Mutating an antibody against a LuxR-related regulator

The target was a LuxR C-terminal-related transcriptional regulator from Actinomycetes, possibly a single domain of a larger protein. The binder was an antibody Fv, its heavy and light chains each numbered sequentially rather than by an antibody scheme. All structures and outcomes here were computed, and none was measured.

Target sequence: MVIDPRVARAALRHDPPAPAPPPSAEDPQLAVLTPAEREVAVLVAQGLTNREIAARMVLAKGTVKNDVSALLRKIGSGNHTALALALDRLLRAQP

Starting antibody: VH: QVQLVQSGAEVKKPGESVKVSCKASGYTFTNANVHWVRQAPGQGLEWMGWIDLKDGNPQYNEKFKGRVTITADKSTSTAYMELSSLRSEDTAVYYCARTTHADEYWGQGTTVTVSS VL: DIQMTQSPSSLSASVGDRVTITCKASQNVWSELAWYQQKPGKAPKLLISSANYLESGVPSRFSGSGSGTDFTLTISSLQPEDFATYFCQQEDSDPYTFGQGTKVEIK

Computed backbone of the complex, before any changes:
């Protein structure tokens, strides 16, 4: 059985140059975050409101608030503004 | 259009519990939250807590922690709030509010009266 | 808890007036601020989210502004259906506290 060269080439075209995955050596504060919390953290660091994050991730607004509240506790910030600044600093410091 | 229908008015004595229901008509929704907000007569609004329908996990205002239980039943599209150890200052209208990424709907309110 | 203080507690106004209601947070809430309208015997209705985002179906005479700790709801030309009580709510961190309300009455 011979595989069609066009099928093989289509598989190669669906393998775009991927950005390198993040290094495994990460800040301990970021390491305690769940995958969902990490996705929200990136958007918080970009200055998005909970409404904007909810729309982007297609999550209910309260789900986003819950993740932000978890970030506030885990990062140790008192409010959304302090959290955004702290997360921006932490994410920039990643190797 | 989504409608939230709450259970009827309740009259309770101090020390009893009340369980208020909030049924969504006409659809099933997985990425939604249900909040509970109360309003004492002539007073402002007080957030009690919420449940994330995606994973069934509730969060509570610490003021009510230990007395409030928020649950949901996806098969009936109904959320519940149970408040125990009732006091006269728990006399209020209790609202449910269901939120998505784009929309927010409120129930009609449930009057709970706590009197000796 | 974040305290939300509204000013004024009540006001009297005539149809056509410009009405301004303020809300002050005890700490920075970013732009995580909502405004609600409530008529007697009715559930609250969300007017504005994220400090300045006008919700669908809300008349354009309503607007919100501010960030951080100081927020304003403005009704540019008061209509008969706007006589109600207005509440702010911070949505930055739990518990998601409401202001005490501002009652807008017909003069």
């Amino acid at each position: 059985m011979v595989i069609d060269p066009r099928v093989a080439r289509a598989a190669l075209r669906h393998d775009p140059p991927a950005p390198a995955p993040p290094p495994s050596a990460e800040d301990p504060q970021l390491a305690v975050l769940t995958p969902a919390e990490r996705e929200v953290a990136v958007l918080v660091a970009q200055g998005l409101t909970n409404r904007e994050i909810a729309a982007r991730m297609v999550l209910a607004k309260g789900t986003v608030k819950n993740d932000v509240s978890a970030l506030l506790r885990k990062i140790g910030s008192g409010n959304h503004t302090a959290l955004a600044l702290a997360l921006d600093r932490l994410l920039r410091a990643q190797p | 259009q989504v409608q939230l229908v709450q259970s009827g008015a309740e009259v309770k004595k101090p020390g009893e519990s009340v369980k208020v229901s909030c049924k969504a008509s006409g659809y099933t929704f997985t990425n939604a939250n249900v909040h509970w907000v109360r309003q004492a007569p002539g007073q402002g609004l007080e957030w009690m807590g919420w449940i994330d329908l995606k994973d069934g996990n509730p969060q509570y205002n610490e003021k009510f922690k230990g007395r409030v239980t928020i649950t949901a039943d996806k098969s009936t599209s109904t959320a519940y709030m149970e408040l125990s150890s009732l006091r006269s200052e728990d006399t209020a209208v209790y609202y449910c509010a269901r939120t998505t990424h784009a929309d927010e709907y409120w129930g009609q309110g449930t009057t709970v009266t706590v009197s000796s | 808890d974040i305290q939300m203080t509204q000013s004024p507690s009540s006001l009297s106004a005539s149809v056509g007036d410009r009405v301004t209601i303020t809300c002050k947070a005890s700490q920075n809430v970013w732009s995580e601020l909502a405004w609600y309208q409530q008529k007697p015997g009715k559930a609250p209705k969300l007017l504005i989210s994220s400090a300045n985002y006008l919700e669908s179906g809300v008349p354009s005479r309503f607007s919100g502004s501010g960030s951080g700790t100081d927020f304003t709801l403005t009704i540019s030309s008061l209509q008969p259906e706007d006589f109600a009580t207005y509440f702010c709510q911070q949505e930055d961190s739990d518990p998601y506290t409401f202001g005490q309300g501002t009652k807008v009455e017909i003069k």

The site covered a run of short helices and loops, roughly from target G47 to A84. The heavy chain lay over target V58 to N66, while the light chain reached target N50, R51, K65, S69 and the region around H80. Each trial was built on and compared with the working design, the best antibody up to that point.

Trial 1 made light Y96F, which was predicted to weaken binding greatly. The tyrosine, in CDR-L3, had rested against target K65 and hydrogen bonded to S69. Phenylalanine lacks the hydroxyl, so a lost polar anchor was a likely cause, although the variant could not be placed reliably.

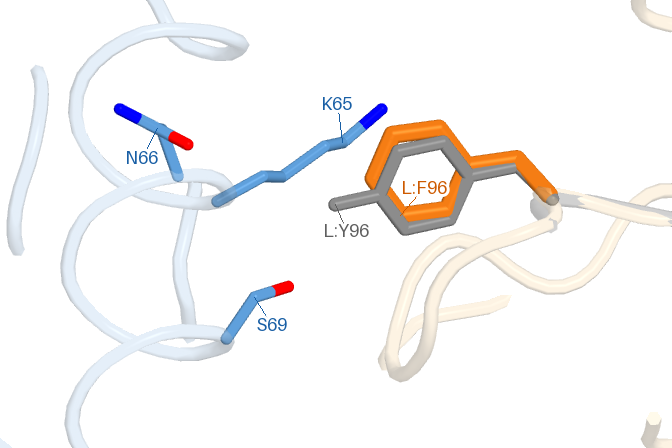
Light Y96F beside target K65, N66 and S69, with the old side chain gray, the new one orange and the target blue. Throughout, dashed lines are the polar contacts of just the one model drawn; the discussion ignores those that don't recur across predictions.

In trial 2, light Y53Q was predicted to bind much more weakly, with no dependable binding geometry. This CDR-L2 tyrosine had lain against target R51. An aromatic ring offers arginine a broad, flat surface that glutamine probably could not replace.

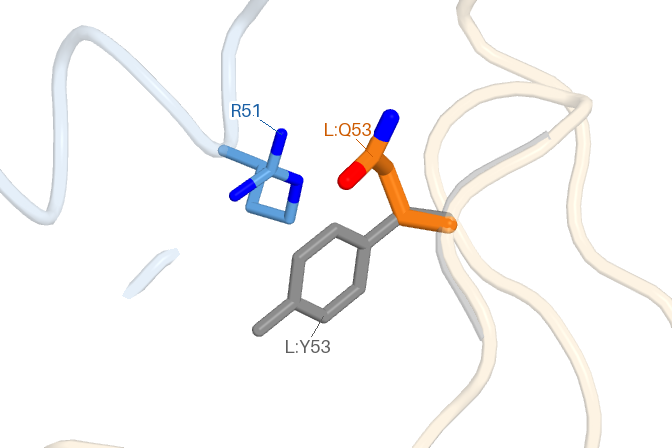
Light Y53Q beside target R51.

Trial 3 paired heavy E104V with light E32I and was predicted to weaken binding sharply. Heavy E104 had only grazed target K61, but light E32, in CDR-L1, had contacted target T49 and H80 and hydrogen bonded to the side chain and backbone of N50. Isoleucine cannot make those bonds, though either mutation could have contributed, and the new pose was uncertain.

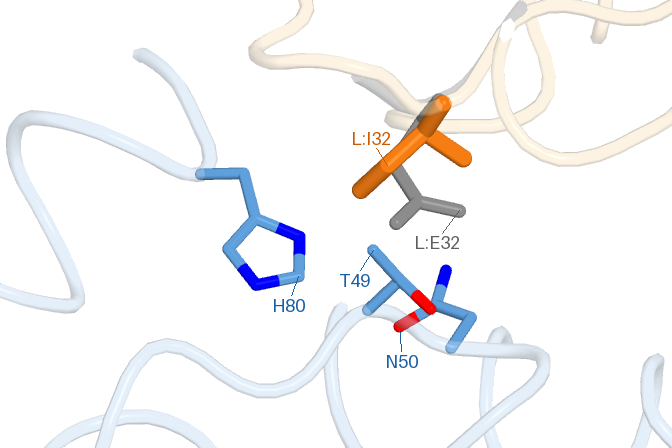
Light E32I among target T49, N50 and H80.

Heavy N31D and T99P, in trial 4, were predicted to weaken binding. Heavy N31 had hydrogen bonded to the backbone of target V58, while heavy T99 skimmed target A60 and G62. Aspartate loses the amide donor and proline constrains a loop, but with no trustworthy pose both explanations remained tentative.

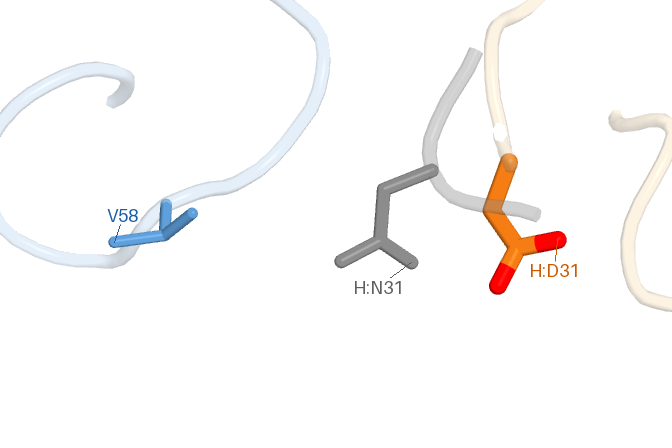
Heavy N31D near target V58.

Trial 5 combined heavy A32M, heavy W50L and light E32L, and the variant was predicted to bind far more weakly. Heavy A32 had hardly reached target A60, whereas heavy W50 covered target G62, T63 and N66. Light E32 again gave up its ability to bond with target N50. The model found no clear arrangement, and the effects could not be separated.

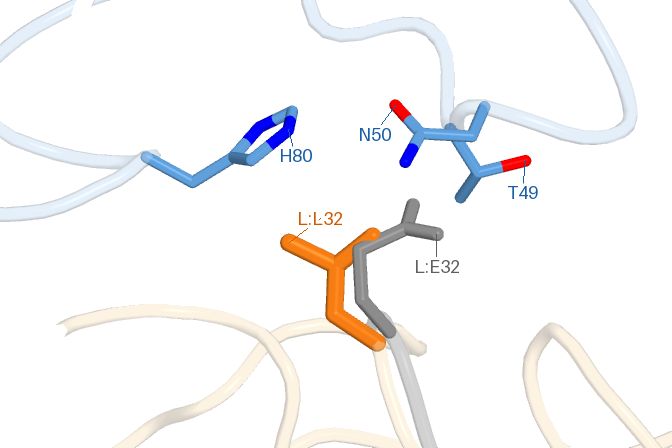
Light E32L among target T49, N50 and H80.

With heavy K54R and light E91D, trial 6 was predicted to bind more tightly. The CDR-H2 lysine had just brushed target L59; the arginine lay against target T63 and formed a salt bridge with D67. Light E91 had a salt bridge to target K65 and a backbone bond to N50, whereas the shorter aspartate bonded to K65 through its backbone. The antibody shifted, loosening contacts at light W30 and E32. The new salt bridge may have helped, but neither mutation was tested alone. Both entered the working design.

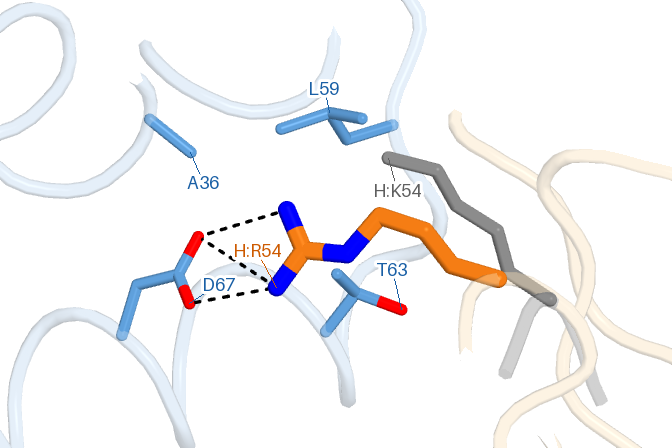
Heavy K54R with target L59, T63 and D67.

Trial 7, heavy N33A with light Y53N, was predicted to weaken binding severely. Heavy N33, in CDR-H1, had hydrogen bonded to target T63 and the backbone of G62 and T63, which an alanine side chain cannot do. The ring against target R51 went too. Either loss might explain why no convincing complex emerged.

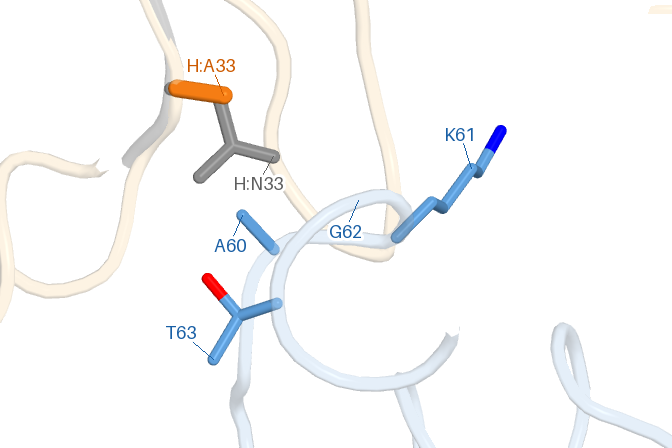
Heavy N33A beside target A60, K61, G62 and T63.

In trial 8, heavy A32P was predicted to bind much more weakly. The alanine's marginal contact with target A60 disappeared, the pose moved, and neighboring heavy N33 lost its backbone bonds to target G62 and T63, although light W30 and E32 gained contacts. Proline may have distorted the loop that presented heavy N33.

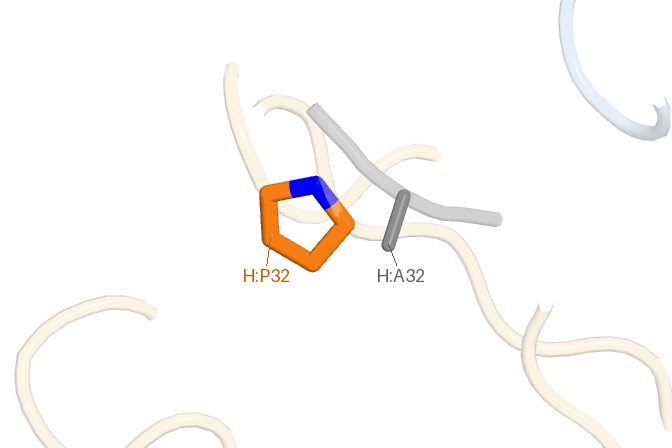
Heavy A32P, with no target residue close enough to be drawn.

Trial 9 made light N28D and left predicted binding about the same. The asparagine had no stable contact in the working design, and the aspartate hydrogen bonded to target T81. Light W30 also gained contacts, but heavy D52 and H101 came away from target T63 and A54, perhaps offsetting the gains. The mutation was not kept.

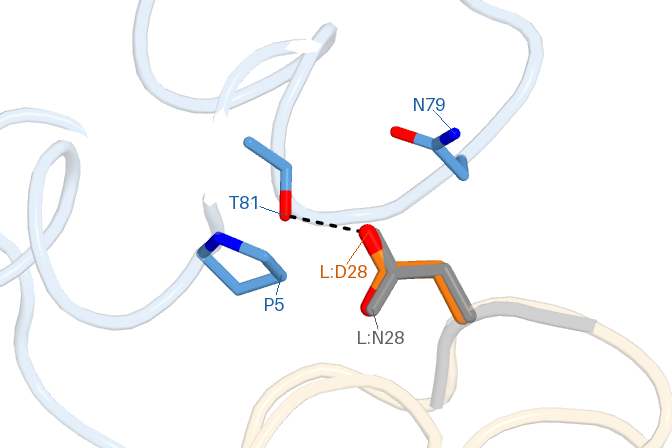
Light N28D near target P5, N79 and T81.

Heavy R54K and light Y53W, in trial 10, were predicted to weaken binding greatly. The first undid the arginine that had paired with target D67, and the second put a larger ring beside target R51. No reliable pose resulted. Since lysine had been tolerated in the starting design, tryptophan was a suspect, and aromatic character alone might not have been enough there.

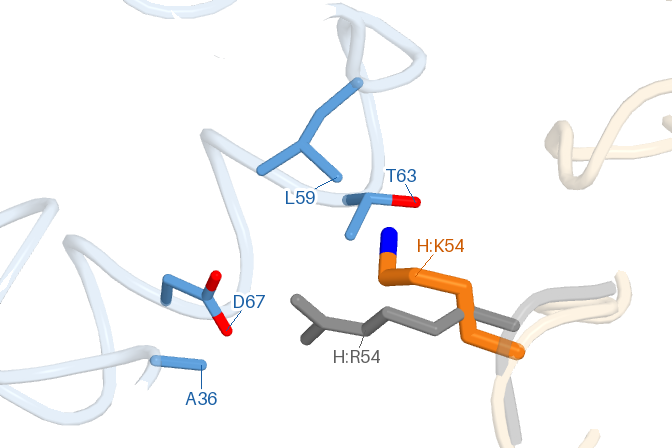
Heavy R54K with target L59, T63 and D67.

Trial 11 introduced light E32F, Y53E and Y96D and was predicted to bind far more weakly. In the working design, light E32 only grazed target K65, while the tyrosines rested on target R51 and K65. Acids might seem natural partners for those basic residues, but they surrender the rings' packing surface. The complex was too uncertain to show which change mattered.

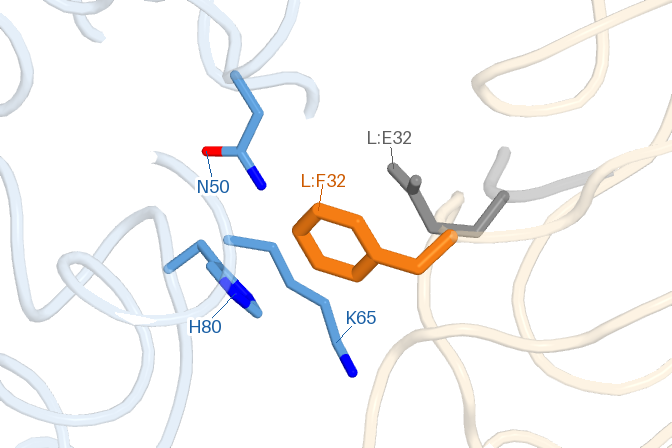
Light E32F near target N50, K65 and H80.

In trial 12, light S31V, N52D and D92N were predicted to strengthen binding. Light S31 had no steady partner and the valine touched target T49 lightly, while light position 52 engaged nothing before or after. Light D92 had bonded through its backbone to target K65; the asparagine instead met target N79 and hydrogen bonded to the backbone of G78. An amide can donate to a backbone carbonyl, making this a plausible but unproven source of the gain. The pose shifted, with heavy T99 taking up backbone bonds to target K61 and G62 as heavy N33 lost those to G62 and T63. All three mutations were carried forward.

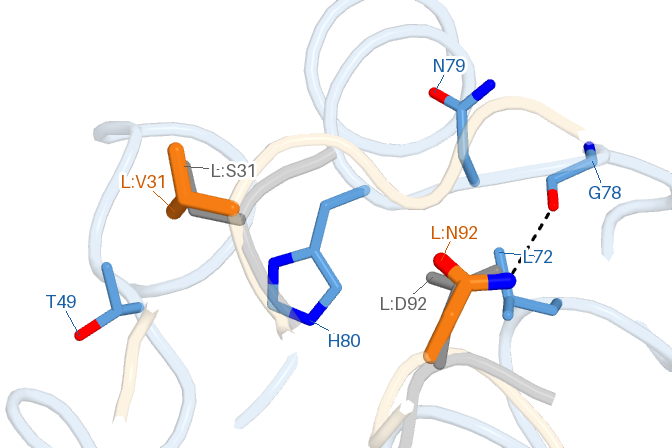
Light D92N and S31V with target T49, G78, N79 and H80.

Trial 13, light V31W with E32K, was predicted to weaken binding drastically and gave no credible pose. Light E32 had regained its hydrogen bonds to target N50, and lysine reversed its charge and could not accept such bonds. Tryptophan also added bulk where valine had just reached target T49.

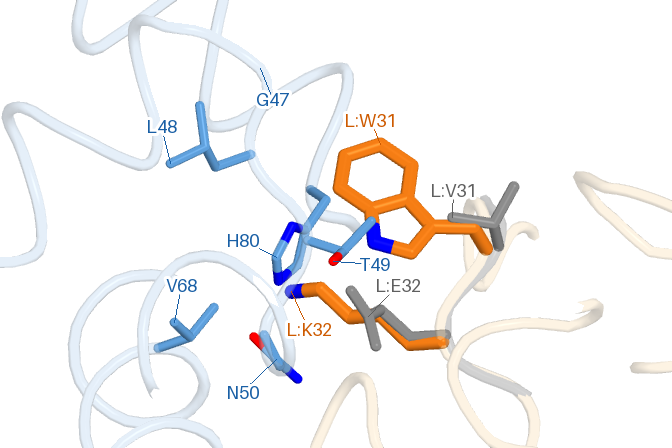
Light E32K and V31W near target T49, N50 and H80.

Light N92S and Y96W, in trial 14, were predicted to bind much more weakly. Serine left target G78 and N79 and only skimmed V68, S69 and L72. Tryptophan stayed against target K65 but lost the tyrosine's hydrogen bonds to N66 and the K65 backbone. On the heavy chain, contacts passed from T99 back to N33. Packing without the polar links appeared insufficient.

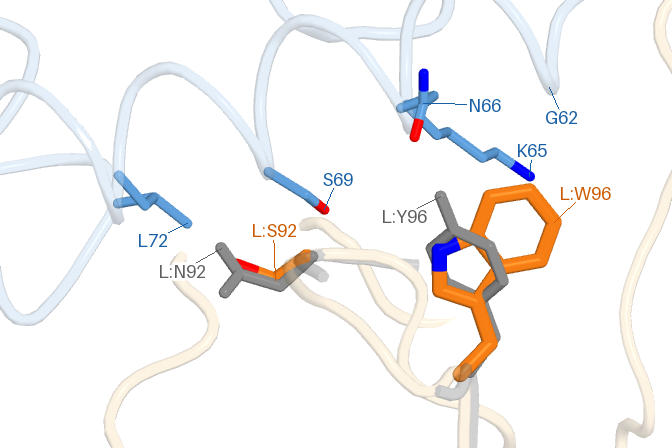
Light Y96W and N92S near target K65, N66, S69 and L72.

Trial 15 made light W30Y, predicted to weaken binding. The CDR-L1 tryptophan had spread across target L48, T49 and H80, whereas tyrosine reached only H80. Heavy T99 also lost its packing against target K61. The larger ring system probably suited this broad patch better.

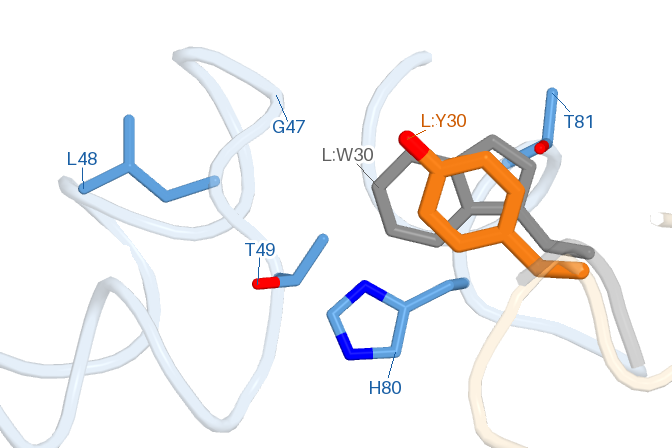
Light W30Y against target L48, T49 and H80.

In trial 16, light N92D, D94L and Y96F were predicted to bind more weakly. Aspartate at light 92 lost target G78 and N79 and scarcely reached H80. Light D94 had hydrogen bonded to target S69 and formed a salt bridge with R73, but leucine found no lasting partner. Phenylalanine retained only the packing on target K65. Heavy-chain contacts rearranged, apparently without making up for the polar bonds stripped from CDR-L3.

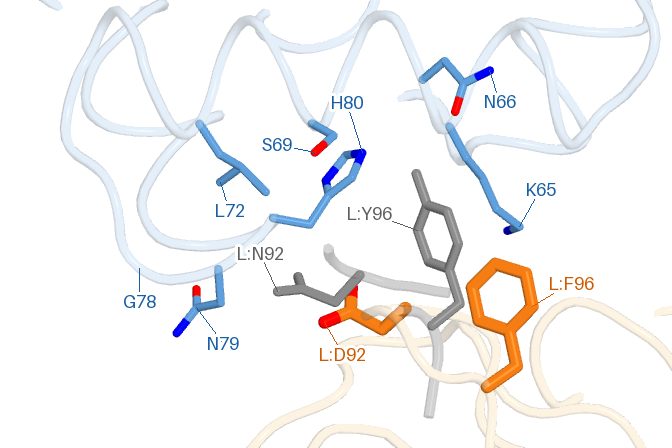
Light Y96F and N92D with target K65, N66, G78, N79 and H80.

Trial 17 made heavy W50G, which was predicted to bind more tightly. The tryptophan had lain on target T63 and N66, and glycine made no steady contact. Heavy Q59 now met target N66 and heavy H101 reached target L59, while heavy T99 lost its hold on target K61 and light E32 its packing on target H80. Removing the ring may have let the neighbors settle, though the contacts did not clearly explain the gain. The mutation joined the working design.

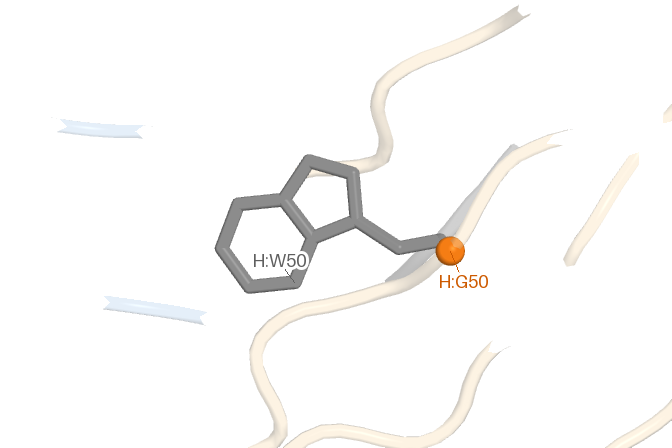
Heavy W50G, with no target residue near enough to be drawn.

Heavy H101Y with light V31T and N92D, in trial 18, was predicted to weaken binding greatly. In CDR-H3, histidine had contacted target V58 and L59, while tyrosine lay on A54, A55 and V58. Threonine lost the valine's contact with target P5, and aspartate again lost target G78 and N79. The antibody shifted, breaking the bonds of heavy T99 and T100 to the target backbone. No single mutation could be blamed.

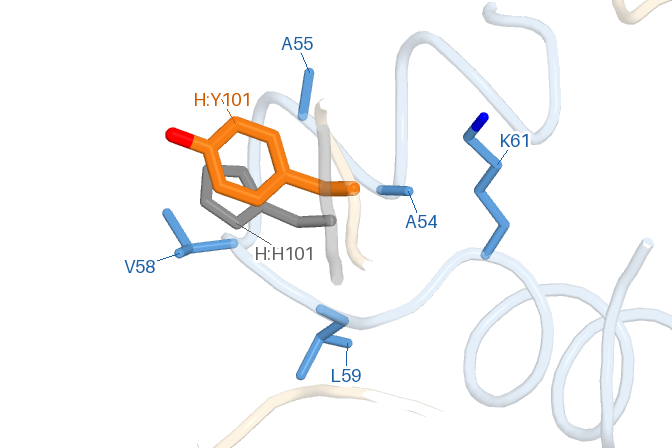
Heavy H101Y with target A54, A55, V58, L59 and K61.

The best design was that of trial 17, carrying heavy W50G and K54R and light S31V, N52D, E91D and D92N. It had a confidently modelled interface and was predicted to bind far more tightly than the starting antibody.

Final antibody: VH: QVQLVQSGAEVKKPGESVKVSCKASGYTFTNANVHWVRQAPGQGLEWMGGIDLRDGNPQYNEKFKGRVTITADKSTSTAYMELSSLRSEDTAVYYCARTTHADEYWGQGTTVTVSS VL: DIQMTQSPSSLSASVGDRVTITCKASQNVWVELAWYQQKPGKAPKLLISSADYLESGVPSRFSGSGSGTDFTLTISSLQPEDFATYFCQQDNSDPYTFGQGTKVEIK

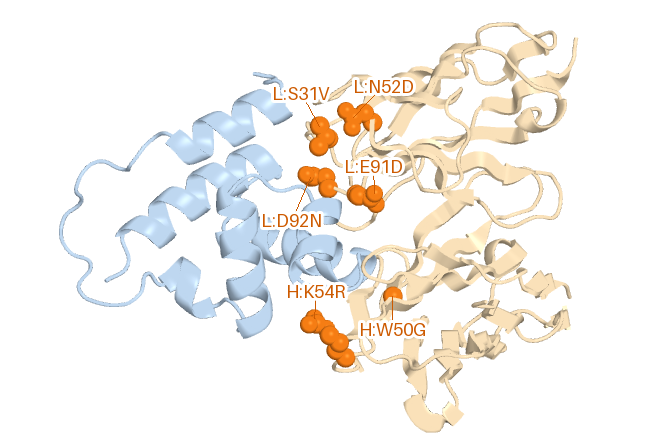
The final complex, with the target pale blue, the antibody pale orange and side chains that differ from the start as orange spheres.

Overall, the predictions favored a light chain that combined aromatic packing with well-placed polar groups. They favored tryptophan at light 30 over target P5, L48, T49 and H80, and tyrosines at light 53 against target R51 and at light 96 against target K65 and N66. Acids suited light 32 beside target N50, and light 91 and 94 opposite target K65 and R73. Asparagine at light 92 by target G78 and valine at light 31 by target P5 also fitted, though the evidence for these and for the acids came from combined mutations.

On the heavy chain, the favored design held target K61 to T63 through N33, D52 and CDR-H3, with heavy H101 against target V58 and L59. Glycine was preferred to tryptophan at heavy 50, and the arginine at heavy 54 did not retain its salt bridge, so an attractive contact was not always a necessary one. The predictions argued against proline at heavy 32, replacing either light-chain tyrosine, shrinking light W30, and combinations that put hydrophobic or positive side chains in place of the light-chain acids.